Tuning a minibinder against a bacterial mRNA interferase

The starting design was an 89-residue minibinder that rested its first two helices, and the loop between them, against a bacterial mRNA interferase. Every structure and outcome here comes from prediction, and no affinity was measured.

Target sequence: MKEQFDIWLVNLNPARGTEPGKIRPSVIIQTNLLNQVGHPSTLICPITSQISEDENILRVKVDQKETGLDQDSEILVDQIRALDNRRFLEKLGKISKEKALELQEKLKALMDF

Starting binder sequence: SEDEEDLEQARELIEALAAEIKDPDSELGSKHLKALIKKIIKLLSAVKPSKEVKELAKELKKLTKQVKGQLGPKDFEELMKQIDEVINQ

Predicted structure:
């Protein structure tokens, strides 16, 4: 049902400090090994429509056309969260293989793997 | 129970929708508003009809009217029909 690199509309409320809240799209980064056994939470990165001016390690650009998003957006790579599965509202799409590879490389760099 | 969990989630999402409508920094566009409203309708439709279900559906109808312009006429009419079906069941 939920798979790695799917984009879902999720409930991130309430907001906490610099962490994004609200209802927003998010990409699933959790391994399908856990997704397939119904692990009760799912790891995600949130998505924002606030586009950065420059390329950076904290953002992956994603296109509206490929993803089912309302507008061109960016994945917030450093805003990793574990969400209770009840917070997942509706599947919107999936990121491309190219963007999944970019996301994986940036996640590795952020964690010094 | 499953009905109580679905009702609690519907209440929570109706509050979240109301908050997004008031929030000038909301990032919800038309597709995502439609998806959120459809999720709420699905939750309310999954539980046994009751006074509370009807009242929640009426609140959802009120909120959906407030975002008519963002949804567009086709999506607005479709969602309103579905909400009315919940109210009238």
């Amino acid at each position: 049902m939920k798979e790695q690199f799917d984009i879902w509309l999720v409930n991130l409320n309430p907001a906490r400090g610099t962490e994004p809240g609200k209802i927003r799209p998010s990409v699933i980064i959790q391994t399908n090994l856990l997704n397939q056994v119904g692990h009760p939470s799912t790891l995600i990165c949130p998505i924002t429509s606030q586009i950065s001016e420059d390329e950076n390690i904290l953002r992956v650009k994603v296109d509206q056309k490929e993803t089912g998003l309302d507008q061109d957006s960016e994945i917030l790579v450093d805003q990793i969260r574990a969400l209770d599965n009840r917070r997942f509202l509706e599947k919107l799409g999936k990121i491309s293989k190219e963007k999944a590879l970019e996301l994986q490389e940036k996640l590795k760099a952020l964690m010094d793997f | 129970s499953e009905d109580e969990e679905d009702l609690e989630q519907a209440r929570e999402l109706i509050e979240a929708l109301a908050a997004e409508i008031k929030d000038p920094d909301s990032e919800l566009g038309s597709k995502h508003l439609k998806a959120l409203i459809k999720k709420i309708i699905k939750l309310l439709s999954a539980v046994k009809p009751s006074k509370e279900v009807k009242e929640l559906a009426k609140e959802l109808k009120k909120l959906t009217k407030q975002v008519k312009g963002q949804l567009g006429p086709k999506d607005f009419e479709e969602l309103m029909k579905q909400i009315d079906e919940v109210i009238n069941q």

In the binder's first helix, Q9 and E20 hydrogen-bonded to the target backbone at R86 and I23 respectively, L13 lay against target N11 and L89, and A16 against target I23. From the loop, D23 and E27 formed salt bridges with target K22 and R24. In the second helix, H32 sat among target L9, P25, L69, D70 and L92, while A35 and K39 met target E90 and L89. Each trial mutated the binder and was compared with the baseline, meaning the best design up to that point.

Trial 1 made K39H, and predicted affinity increased. The lysine had simply leaned on target L89. The histidine kept that contact, hydrogen-bonded to the L89 backbone, and both touched and hydrogen-bonded to target E90. Binder K42 also gained a salt bridge with E90. A compact ring with polar nitrogens seemed to suit this target strand better than a long, flexible chain. K39H joined the baseline.

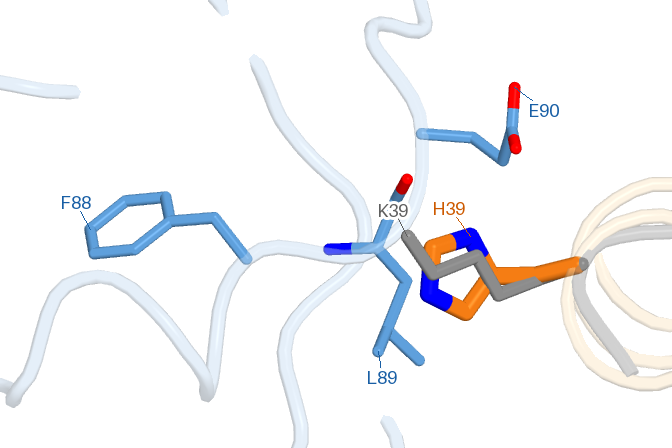
K39H beside target F88, L89 and E90, with the old side chain in gray, the new one in orange and target residues in blue. Each close-up shows one of several predicted models, with close polar atoms joined by dashes; some don't hold up in repeat predictions, and the text doesn't count them.

Trial 2, L13Q+K42Y, was strongly disfavored by the calculation. L13 had covered target N11 and L89, and K42 had paired with target E90. The mutant could not be placed reliably on the target, so its contacts were unknown. Making a nonpolar contact polar and removing a charge partner could each have done harm.

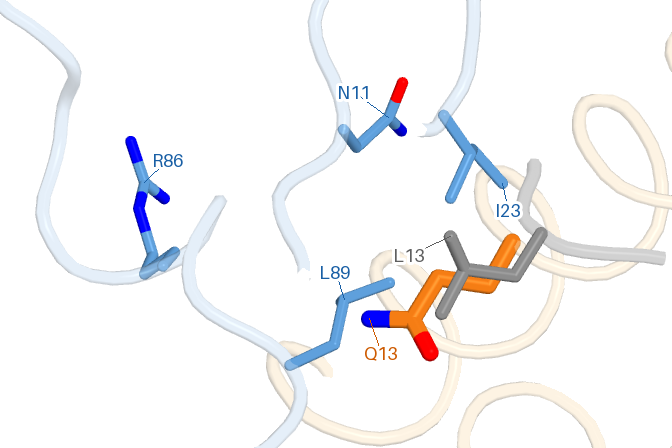
L13Q with target N11, I23, R86 and L89.

In trial 3, K31N left predicted affinity essentially unchanged. The asparagine lost the lysine's side-chain contact with target D70 but kept the hydrogen bond from its own backbone to that residue, suggesting that the main chain mattered more here. The baseline retained K31.

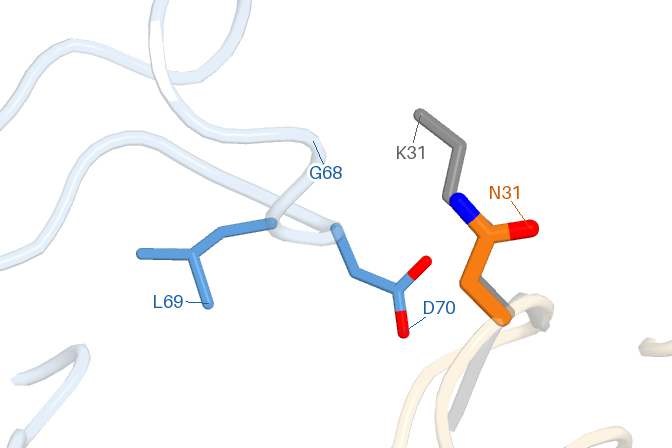
K31N next to target G68, L69 and D70.

Trial 4 introduced S26W+K38H, which decreased predicted affinity. Both original residues had only grazed the target. The tryptophan now lay across target K22 and I23, and the histidine hydrogen-bonded to target E90. Elsewhere, however, binder L28 left I23, and binder H32 and H39 lost their side-chain hydrogen bonds to target D70 and E90. The new contacts may have displaced more useful ones, and neither mutation was kept.

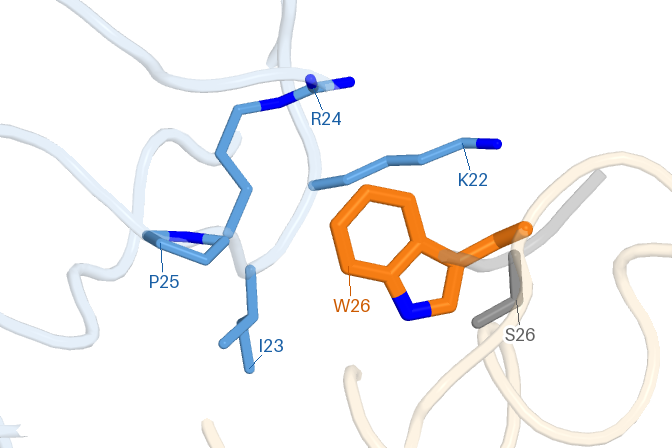
S26W alongside target K22, I23, R24 and P25.

Trial 5 tested K31Q+A35G, and the calculation disfavored it. The glutamine met target D70 much as the lysine had, while the glycine retained only faint contact with target E90 and L9. Hydrogen bonds from binder G29 to D70 and from binder H39 to E90 disappeared. Glycine removes a methyl group and tends to loosen a helix, a plausible cause, though it was never tested alone.

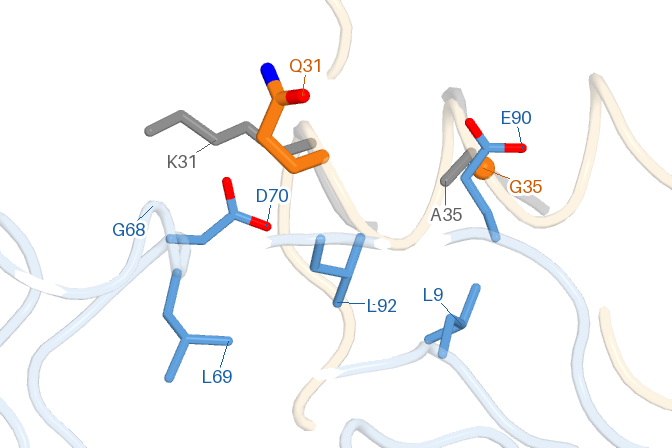
K31Q+A35G with target L9, D70, E90 and L92.

With E12K+E27Y in trial 6, predicted affinity decreased sharply. Binder E12 had merely brushed target N11, and the lysine found no lasting partner. E27 had been far more involved, pairing with target R24 and hydrogen-bonding to target T48 and S49. The tyrosine lay against target P25, T48 and S49 and bonded to target S73, but it reproduced none of those original polar links. This site probably preferred a carboxylate, although the charge reversal at position 12 may have contributed.

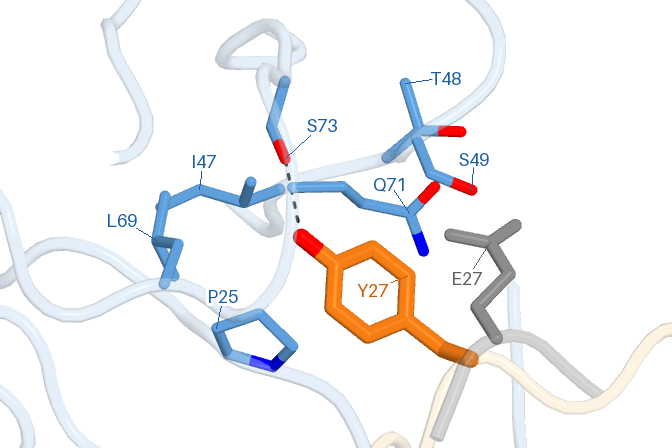
E27Y among target P25, T48, S49 and S73.

Trial 7 combined E20W+D25W and was heavily disfavored. Position 20 lost its hydrogen bond to the backbone of target I23 and made no stable contact in its place. W25 gave up a backbone bond to target K22, settling on K22 and I23 and bonding to the I23 backbone itself. Binder S26 gained bonds to target S49 and Q71, but binder D23 lost its salt bridge to K22. Swapping two acids for bulky rings may have rearranged the loop while weakening its attraction to this basic patch.

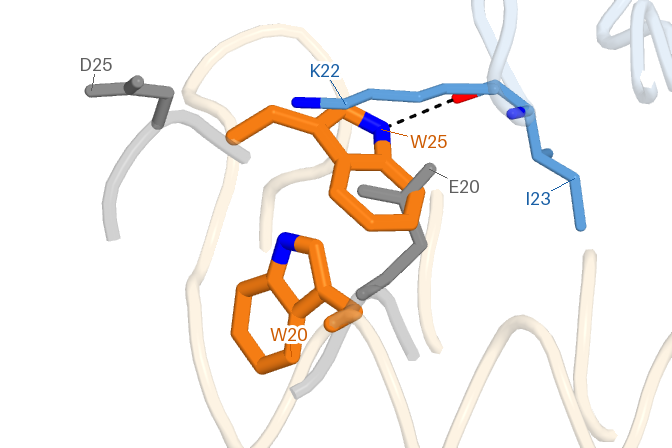
E20W+D25W near target K22 and I23.

Trial 8, A35M+H39W, brought a large decrease in predicted affinity. The alanine had fitted against target E90, and the histidine had hydrogen-bonded to target L89 and E90. No dependable binding arrangement emerged for the mutant, so crowding by the two larger side chains was only a guess.

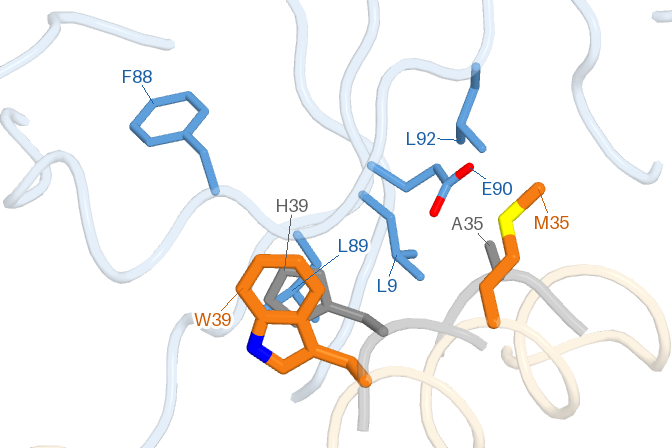
A35M+H39W with target L9, F88, L89, E90 and L92.

Trial 9 made A16Y, and predicted affinity decreased. The alanine had touched target I23, whereas the tyrosine reached target N11 and N13 as well. The contacts did not explain the loss. The baseline still carried K39H alone.

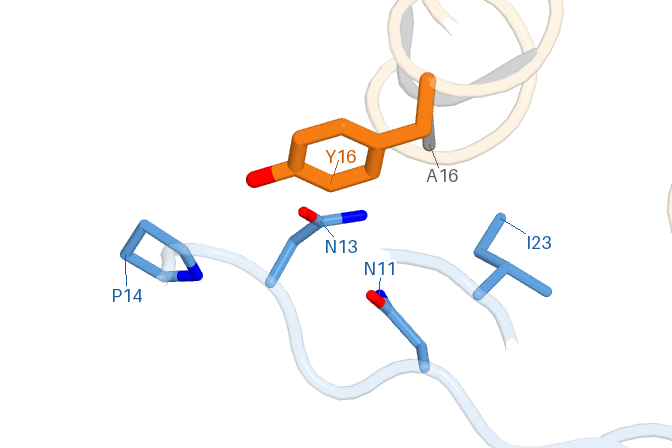
A16Y beside target N11, N13, P14 and I23.

Trial 10, K31N+H32N, was favored by the calculation. N31 stopped leaning on target D70 but kept its backbone bond there and added a hydrogen bond to the backbone of target G68. N32 shed the histidine's packing against target P25, L69, D70 and L92, yet still touched target L9 and bonded to D70 through both backbone and side chain. Since K31N alone had been neutral, the gain probably involved the smaller residue at position 32, on its own or together with N31. Both mutations entered the baseline.

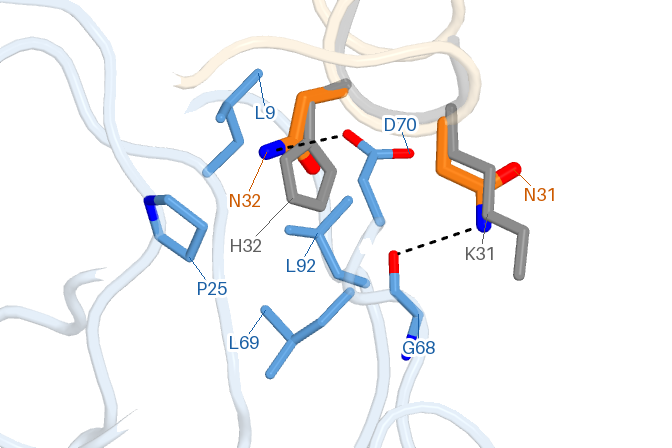
K31N+H32N among target L9, P25, G68, L69, D70 and L92.

In trial 11, S30P+N32S increased predicted affinity. Position 30 exchanged a backbone hydrogen bond to target D70 for contact between the proline and that same residue. S32 no longer reached target L9, but preserved the backbone and side-chain bonds to D70. Proline often suits the start of a helix and may have steadied this one, while serine apparently sufficed as a partner for the aspartate. Their effects were not separated, and both were carried forward.

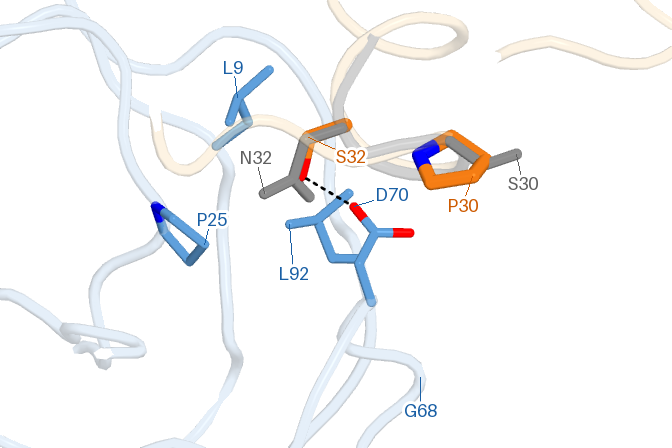
S30P+N32S with target L9, P25, G68, D70 and L92.

Trial 12 tried E20M+S32N, and predicted affinity decreased steeply. The methionine lost the glutamate's bond to the backbone of target I23 and found no steady contact. N32 regained target L9 but lacked the side-chain bond to target D70. In the binder loop, D23 lost its salt bridge with target K22, and E27 lost its bonds to the backbone of target S49 and to target Q71. Asparagine at position 32 had served in an earlier baseline, making E20M the likelier culprit.

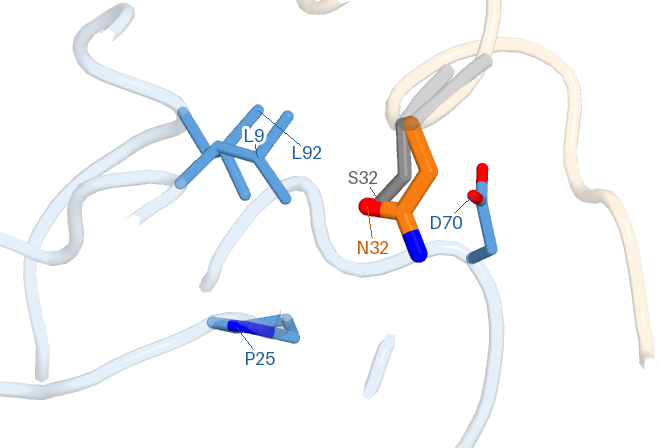
S32N near target L9, P25, D70 and L92.

Trial 13 paired E27Q+L28Y, which the calculation strongly disfavored. The glutamine still hydrogen-bonded to target S49 and Q71, but lost the salt bridge to target R24 and the bonds to target T48 and the S49 backbone. The tyrosine stayed on target I23 and bonded to its backbone, while binder E20 lost its own bond there. Binder L13 and P30 also slipped off target N11 and D70. Glutamine is shaped much like glutamate, so the missing charge was a plausible cause, as was competition between Y28 and E20.

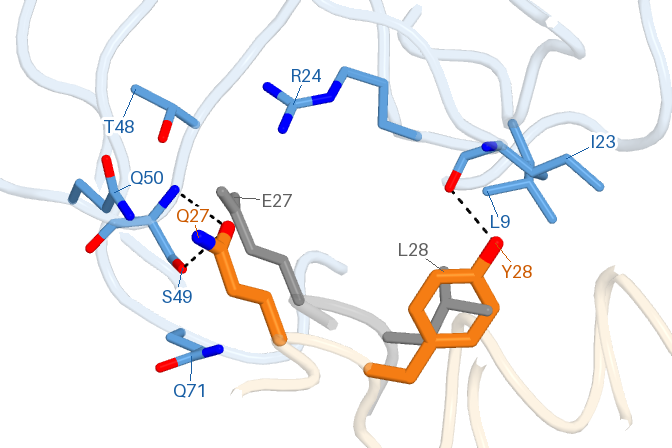
E27Q+L28Y beside target I23, R24, T48, S49 and Q71.

For E27A+L28I in trial 14, the result was a large decrease in predicted affinity. The alanine only skimmed target S49 and Q71, leaving the glutamate's polar network empty. The isoleucine failed to hold target I23 as leucine had, perhaps because it branches closer to the backbone, and binder G29 lost its bond to target D70. The loop appeared sensitive to charge, shape or both.

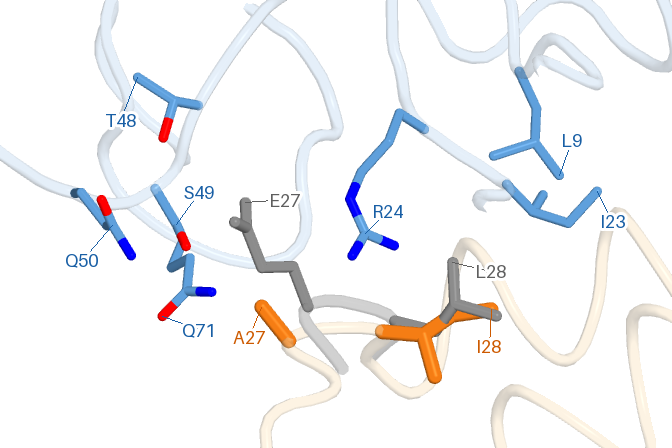
E27A+L28I with target I23, R24, T48, S49 and Q71.

Trial 15, L13Q+E20S, was disfavored by a wide margin. The glutamine kept contact with target L89 but not N11, and the serine, presumably too short, missed the backbone of target I23. Binder Q9, E27 and H39 also lost hydrogen bonds to target R86, Q71 and E90, respectively. Such scattered losses suggested that changes in the first helix had disturbed the seating of the whole binder.

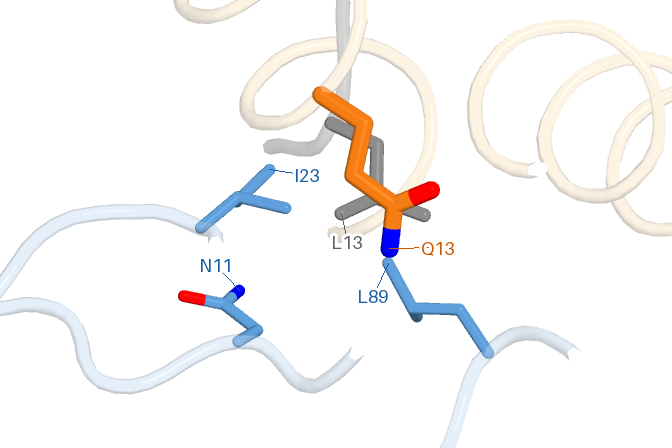
L13Q next to target N11, I23 and L89.

Trial 16 made S26K, and predicted affinity decreased. The serine had lightly touched target K22, while the lysine made no consistent contact. Binder N31 gained contact with target D70, but neighboring the mutation, E27 lost its hydrogen bonds to target S49. A positive charge near target K22 may have nudged the loop out of position. S26 stayed.

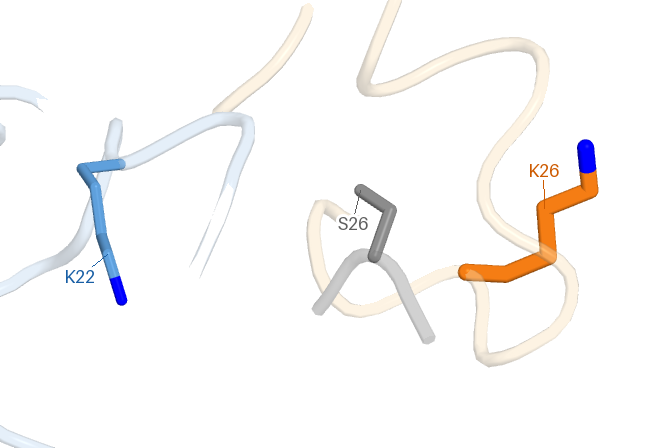
S26K with target K22.

The best design overall was the baseline from trial 11, carrying S30P+K31N+H32S+K39H relative to the start. Its predicted affinity was far higher than that of the starting design, and its interface was modelled with confidence.

Final binder sequence: SEDEEDLEQARELIEALAAEIKDPDSELGPNSLKALIKHIIKLLSAVKPSKEVKELAKELKKLTKQVKGQLGPKDFEELMKQIDEVINQ

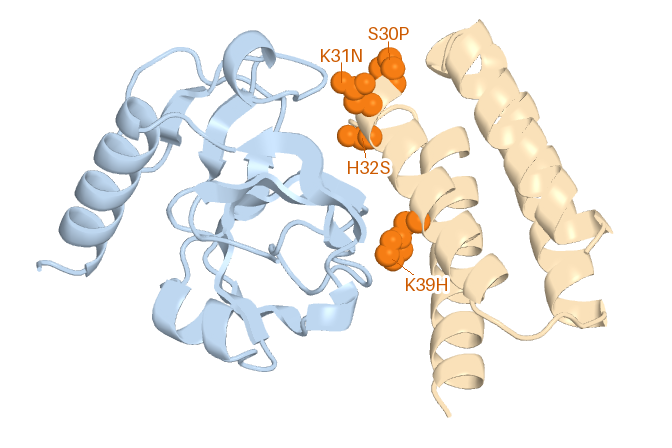
The final complex, with the target in pale blue, the binder in pale orange and the side chains that differ from the start as orange spheres.

Against this target, the predictions favored a binder with acidic residues in and around its loop: E27 facing target R24, T48 and S49, E20 reaching the backbone of target I23, and D23 pairing with target K22. Every variant that replaced E20 or E27 fared much worse, though each carried a second mutation. The same held for binder L13 and L28, the leucines that covered target N11, L89 and I23.

In the second helix, the calculation favored proline at position 30 together with small polar residues at 31 and 32, hydrogen-bonding to target G68 and D70. Farther along, it favored histidine at 39 against target L89 and E90, flanked by a small alanine at 35 and a positive lysine at 42. It disfavored lysine at 26, designs with glycine or methionine at 35, and every design that added a tryptophan or tyrosine, even when the ring touched more of the target.